# Tuning a nanobody against a DUF4296 domain-containing protein

The target, a DUF4296 domain-containing protein from the Bacteroidota/Chlorobiota group, or possibly one domain of it: MRIFLIIFSTLLFGCSKQKPVLSQADREFASIMVEVYLANGLANQLKNGNRDSFRNVLVYDILKNNDLDTMTFNRQIKKFEQNPEKFKLLYDTINRRLEVLRGNK

The starting binder, a nanobody of 122 residues: QVQLVESGGGSVQPGGSLRLSCVVSGYTSSIRIIGWFRQVPGKGLEWVSGIRVPDGTTYYADSVKGRFTISQDNAKNTVYLQMNSLKPEDTAMYYCAAITGKTGERSLPQYWGKGTQVTVSS

Here is the predicted structure of the unmutated complex.
Amino acid sequence: MRIFLIIFSTLLFGCSKQKPVLSQADREFASIMVEVYLANGLANQLKNGNRDSFRNVLVYDILKNNDLDTMTFNRQIKKFEQNPEKFKLLYDTINRRLEVLRGNK
Amino acid sequence: QVQLVESGGGSVQPGGSLRLSCVVSGYTSSIRIIGWFRQVPGKGLEWVSGIRVPDGTTYYADSVKGRFTISQDNAKNTVYLQMNSLKPEDTAMYYCAAITGKTGERSLPQYWGKGTQVTVSS
Repeated sequence: MRIFLIIFSTLLFGCSKQKPVLSQADREFASIMVEVYLANGLANQLKNGNRDSFRNVLVYDILKNNDLDTMTFNRQIKKFEQNPEKFKLLYDTINRRLEVLRGNK
Repeated sequence: QVQLVESGGGSVQPGGSLRLSCVVSGYTSSIRIIGWFRQVPGKGLEWVSGIRVPDGTTYYADSVKGRFTISQDNAKNTVYLQMNSLKPEDTAMYYCAAITGKTGERSLPQYWGKGTQVTVSS
């Protein structure tokens, strides 16, 4: 009787402690998102005129360099939005990398 | 380091043409995009046109499509902006800029020329 209670408690505790992990593909996507954030910052230096058009050119270049198209990129964002725990982990990863880049100026 | 030198500016009447040149030197192998920007005194900086260096893809702001043509001559490390059907609203200081990337750093540093004046007036 006590052996079953110990095993049951261990199984319940173990299942409730499972944490999401970023795959290597997710970490690569985080790196792409860092480049996109930097590109947005660059485009925002334009006060007037074709800011959005220039932003799109920068993002297109980033995606081409990573063998992605716009449809695939947007699909990946939607996947993260549908998984809040992974999305938070991705966002924290992006912000950590951006902090390192700011400190390395 | 990347260095850019613009030339070919000047004064023309409306409907005229000019060709701007941007000569690029230094660490040119890291350049991803070369672009043209313009600034009217008292107004903000405006993007005009760009070329993606690795594959030659060209981009234009809507205000210049069909009138301006960007091209590159890799043998001369030069980017050209052919400006046709010029209008008074095209009057500005024109700057050439390069956007580069570093492996592993994922930064987008940029380099700017000093500009060349284009004036379109009767």

The site is mostly helical. The target offers a hydrophobic surface that includes L38, A39, L42, F54 and V57, beside a loop carrying L46, G49 and N50. It also presents acidic E35 and D61, basic K64 and polar N65. The nanobody meets this site with its framework and its three binding loops, CDR1, CDR2 and CDR3. Numbering runs sequentially along each chain and follows no antibody scheme.

All structures and outcomes here are computed predictions, untested by experiment. Each round applies one or more swaps to the incumbent, the best design so far.

## 1. R52→Y and Q110→Y

What happens when the binder takes tyrosines in CDR2 and CDR3, through R52→Y and Q110→Y? Predicted binding is weaker, and the starting design stays.

Binder R52 packs against target D61 and K64, forms a salt bridge with D61 and hydrogen-bonds to N65. Binder Q110 rests on target L42 and hydrogen-bonds to Q45. Tyrosine cannot replace arginine's charge, which may matter, but the variant has no reliable pose and neither swap can be blamed alone.

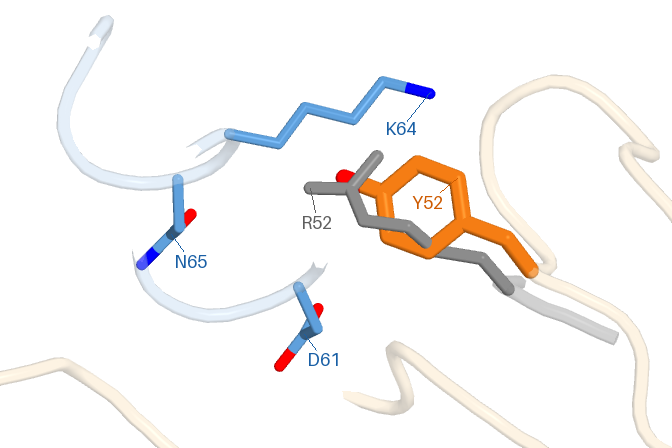
R52→Y beside target D61, K64 and N65, with the old side chain in gray, the new one in orange and target residues in blue. Here and below, any dashes link polar atoms that lie close in one sampled model; only those that persist from model to model count as bonds in the text.

## 2. D55→S and Y59→F

How does CDR2 fare with a charge and a hydroxyl removed by D55→S and Y59→F? The modelled interface deteriorates, so both swaps are dropped.

Binder F59 lies against target V57 and Y60 as the tyrosine does, whereas S55 loses the aspartate's salt bridge to target K64. CDR3 also gives up contacts with target A39, L42 and Q45. The missing salt bridge is a plausible cause, though this round does not isolate it.

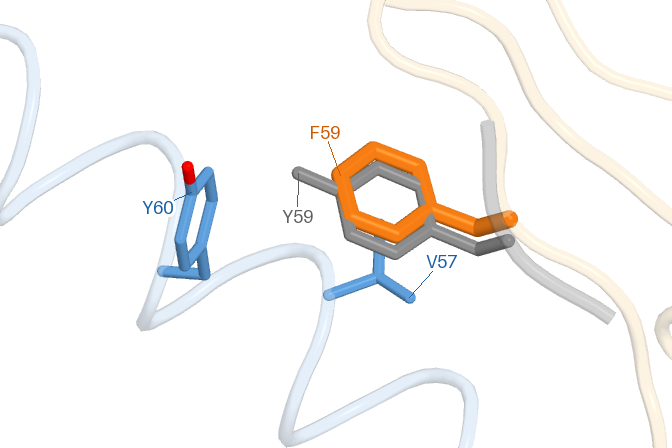
Y59→F with target V57 and Y60.

## 3. R32→H and R52→K

Can histidine and lysine stand in for the binder's arginines, with R32→H in CDR1 and R52→K in CDR2? Predicted binding is much weaker, and the incumbent remains.

Binder R32 forms salt bridges with target E35 and D61, and binder R52 also pairs with D61. The variant cannot be placed with confidence. Histidine is shorter and mostly uncharged, while lysine lacks arginine's broad hydrogen-bonding tip, so either swap could disrupt this network.

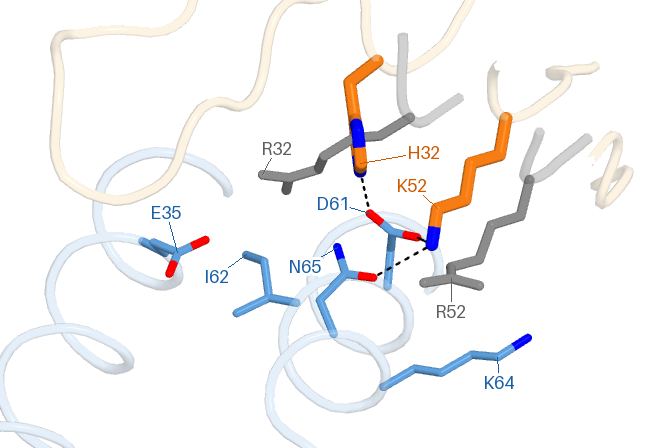
R32→H and R52→K with target E35, D61, I62, K64 and N65.

## 4. S107→D

What does a negative charge in CDR3, from S107→D, do? It leaves predicted binding about the same and is not adopted.

Binder S107 only grazes target L38. The aspartate brushes target L38 and K105, but forms no steady salt bridge with that lysine.

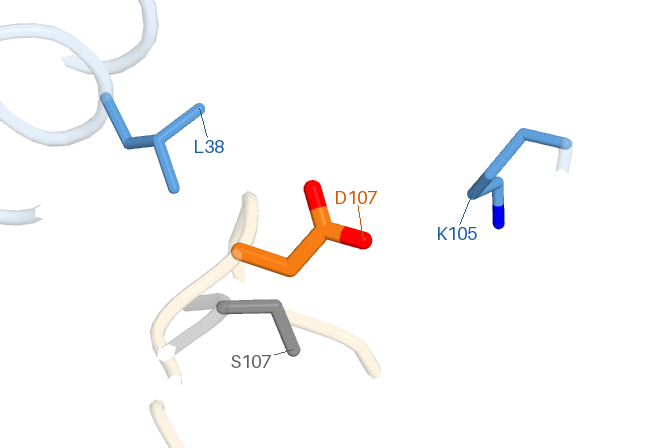
S107→D with target L38 and K105.

## 5. R52→K and I99→W

What if R52→K is paired with a larger CDR3 side chain, I99→W? The modelled interface deteriorates sharply, and neither swap is kept.

Binder I99 sits against target L42 and F54, where tryptophan may be too bulky. Lysine may also fail to reproduce the bonds from binder R52 to target D61 and N65. With no trustworthy pose, both ideas remain inferences. Replacing R52 has fared poorly in rounds 1, 3 and 5, but always alongside another swap.

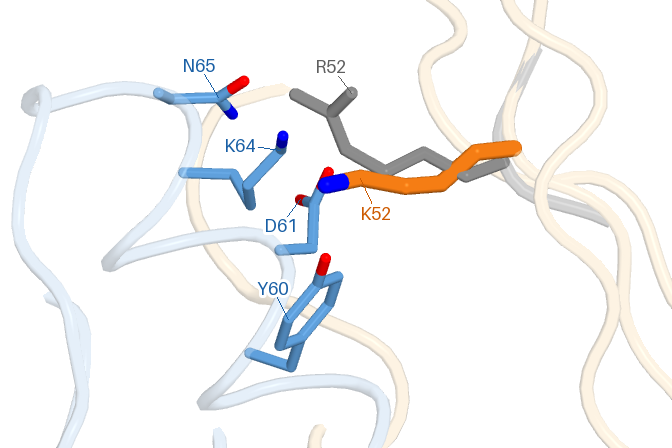
R52→K, laid onto the earlier design's pose, with target Y60, D61, K64 and N65.

## 6. E105→Q

Does it matter if a CDR3 acid becomes an amide, through E105→Q? Predicted binding is stronger, and this variant becomes the incumbent.

Binder E105 has only a glancing contact with target L101, and Q105 an equally faint one with target E35. Meanwhile, binder Y59 loses its packing on target Y60, and binder Q110 its hydrogen bond to target Q45. These contacts do not explain the gain. Removing a negative charge near the target's acidic residues may ease repulsion.

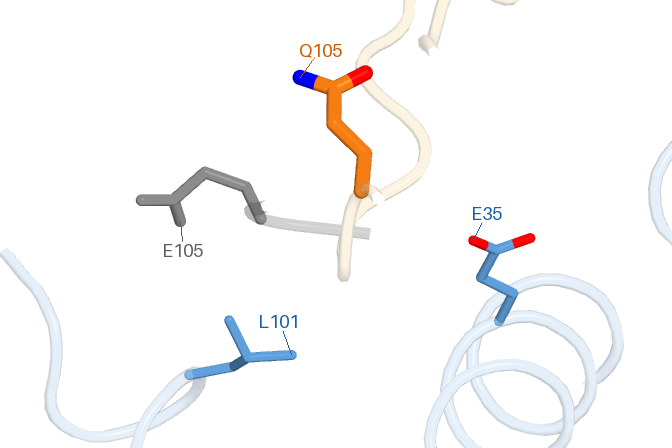
E105→Q with target E35 and L101.

## 7. T103→K, P109→N and Q110→I

How does CDR3 respond to T103→K, P109→N and Q110→I together? The modelled interface improves, and all three carry forward.

Binder T103 hydrogen-bonds to the backbone of target N65, while K103 merely skims N65 and N66. Binder position 109 has no steady contact before or after. Binder I110 keeps the packing on target L42, and its hydrocarbon side chain may suit that leucine better than glutamine does. Elsewhere, binder Y59 regains target Y60 and binder I99 reaches target L58. The credit cannot be divided among the swaps.

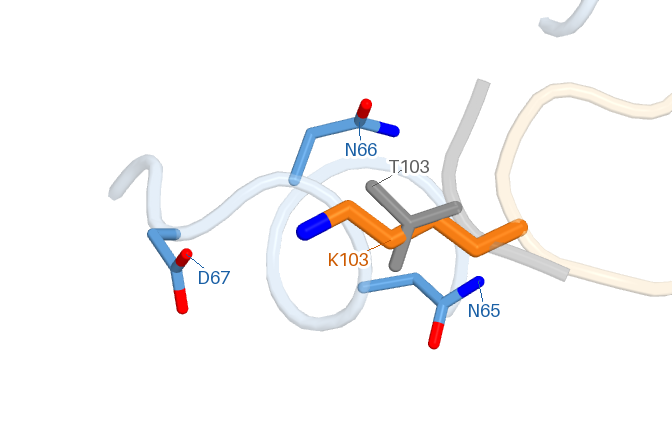
T103→K with target N65, N66 and D67.

## 8. Q105→K

What follows when binder position 105 turns positive, with Q105→K? Predicted binding hardly changes, so glutamine stays.

Neither side chain holds a steady contact with the target in this design. Read with round 6, this suggests that shedding the acid matters more than adding a positive charge.

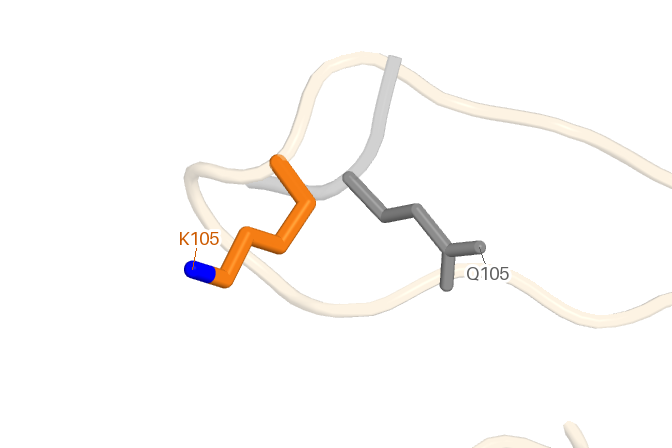
Q105→K, with no target residue near enough to draw.

## 9. I99→V and S107→D

What comes of shortening a CDR3 side chain with I99→V while revisiting S107→D? The pair makes predicted binding stronger and joins the incumbent.

Binder V99 keeps the contact with target L58 but lets go of L42 and F54. Binder D107 now packs against target L101, and binder K103 gains a hydrogen bond to the backbone of target N65. A smaller residue at 99 may let the loop settle differently. Although S107→D alone makes little difference in round 4, the loop has since changed, so valine cannot take sole credit.

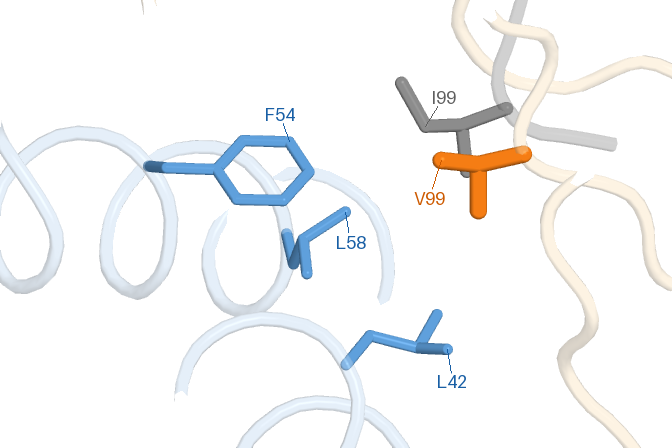
I99→V with target L42, F54 and L58.

## 10. D55→Y and L108→D

Suppose CDR2 loses an acid and CDR3 gains one: how do D55→Y and L108→D fare? Predicted binding is far weaker, and the incumbent stands.

Binder D55 forms a salt bridge with target K64, and binder L108 nestles against target L38 and A39. The variant yields no dependable pose. Tyrosine cannot make that salt bridge, and aspartate would put a charge on a hydrophobic patch near target E35. Either swap could be responsible.

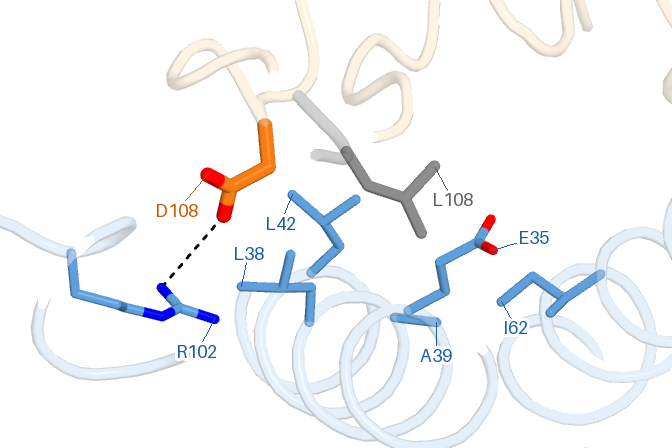
L108→D with target E35, L38, A39, L42, I62 and R102.

## 11. G104→A

What difference does one methyl group in CDR3 make, added by G104→A? The modelled interface improves, and alanine is retained.

Neither residue touches the target steadily, but binder L108 gains packing against target E35 and I62. Alanine restricts the backbone more than glycine does, so it may act indirectly by favoring a loop shape that seats the leucine.

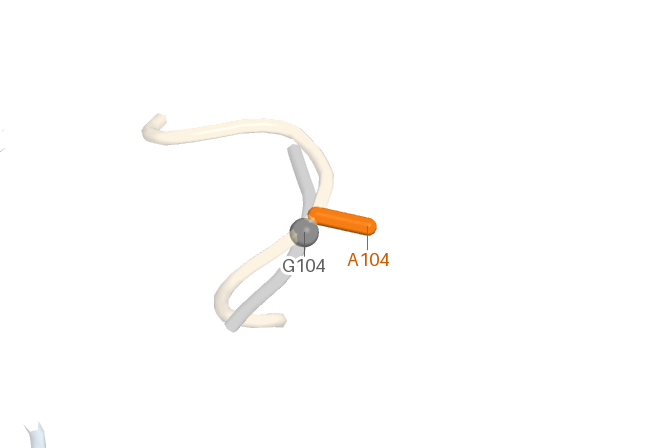
G104→A, with no target residue close enough to show.

## 12. I31→V

How does trimming CDR1 with I31→V play out? The modelled interface is essentially unchanged, and the incumbent keeps isoleucine.

Binder position 31 makes no lasting contact with either side chain, so the trim appears to remove nothing that the target uses.

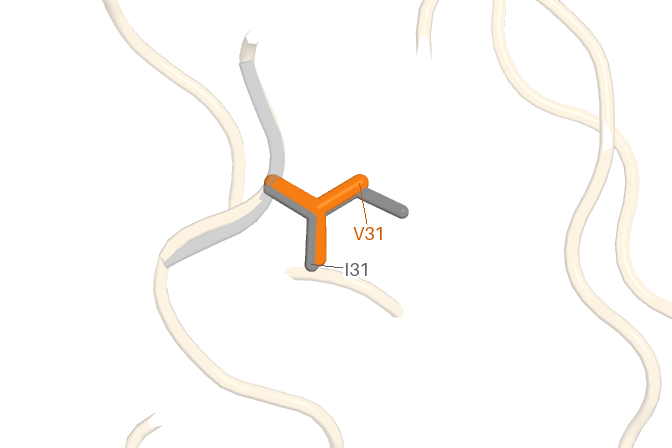
I31→V, with no target residue within drawing range.

## 13. K102→T

What about replacing a long, charged CDR3 side chain through K102→T? Predicted binding stays about level, and the swap is set aside.

Binder K102 has no steady partner on the target, and threonine only brushes target E35. Little is lost or gained at the interface.

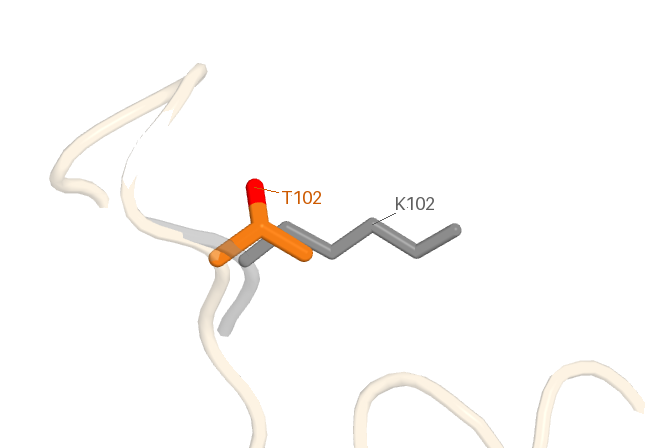
K102→T, with no target residue near enough to appear.

## 14. L108→P

What does proline do in CDR3, introduced by L108→P? The modelled interface deteriorates severely, so leucine remains.

Binder L108 packs against target E35, L38, A39 and I62, whereas proline reaches only L38. Binder R32 gains contacts with target N65 but loses its salt bridge to E35, and binder R106 stops packing on target S31 and E35. This single swap isolates the importance of position 108. Proline's short reach probably costs packing, and its constrained backbone may also displace neighboring residues.

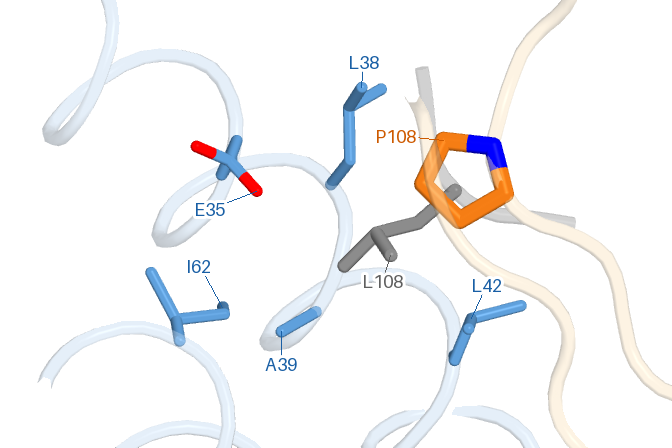
L108→P with target E35, L38, A39, L42 and I62.

## 15. I31→V and K102→T

Do I31→V and K102→T behave differently when combined? Predicted binding is again about the same, and neither is taken up.

As before, binder V31 has no steady contact and binder T102 just grazes target E35. Binder L108 trades target E35 and I62 for L42 at no clear cost, a reason not to read too much into its individual contacts.

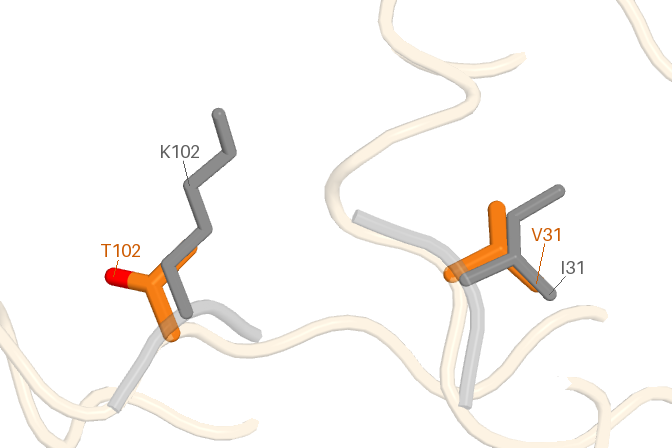
I31→V and K102→T, with no target residue close enough to draw.

## 16. N109→Y

How is an aromatic ring received in CDR3, with N109→Y? Predicted binding becomes weaker, and asparagine stays.

Both side chains only skim target L42 and K105, so the ring adds no firm packing. Neighboring binder L108 shifts from target E35 and I62 to L42. The same shift is harmless in round 15, so the contacts leave this loss unexplained.

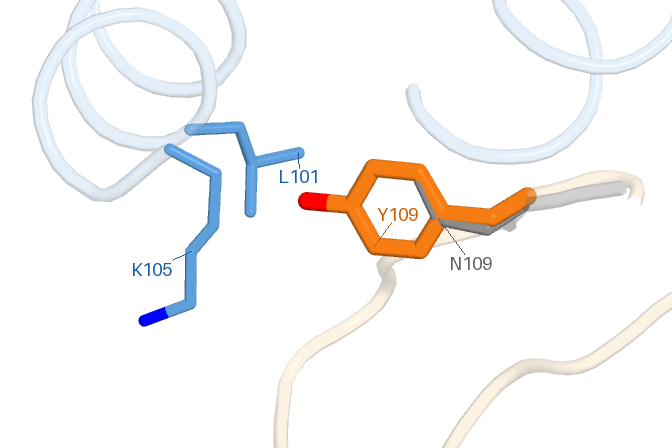
N109→Y with target L101 and K105.

## The resulting design

The best design overall is the incumbent from round 11: QVQLVESGGGSVQPGGSLRLSCVVSGYTSSIRIIGWFRQVPGKGLEWVSGIRVPDGTTYYADSVKGRFTISQDNAKNTVYLQMNSLKPEDTAMYYCAAVTGKKAQRDLNIYWGKGTQVTVSS

It carries I99→V, T103→K, G104→A, E105→Q, S107→D, P109→N and Q110→I, all in CDR3. Its predicted binding is far stronger than that of the starting design, and its interface is modelled with confidence.

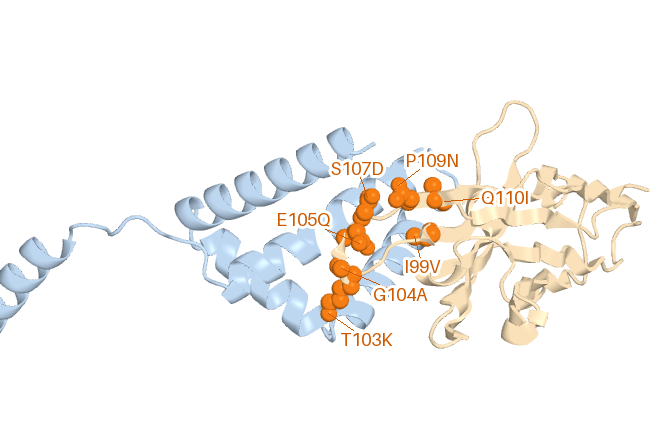
The whole final complex, with the target in pale blue, the binder in pale orange and side chains that differ from the start as orange spheres.

## What this target wants from a binder

The predictions favor arginines facing the target's acids: binder R32 pairs with target E35 and D61, binder R52 with D61, and binder R106 with E35. In the final model, binder D107 adds a salt bridge to target K105.

On the hydrophobic surface, they favor aliphatic side chains, most clearly binder L108 against target L38 and A39. Binder V99 on target L58 and binder I110 on target L42 fit this pattern, though each arrives with other swaps. Binder Y59 lays a ring on target V57 and Y60. Binder I33, F37, L45, E46 and W47, which no round varies, cover the target's loop and adjoining helix. Away from steady contacts, the predictions favor alanine over glycine at binder position 104 and a non-acidic residue at 105.

They disfavor proline at binder position 108 and tyrosine at 109. On the less direct evidence of paired swaps, they also argue against replacing binder R32, R52 or D55, placing tryptophan at 99, or putting an acid at 108.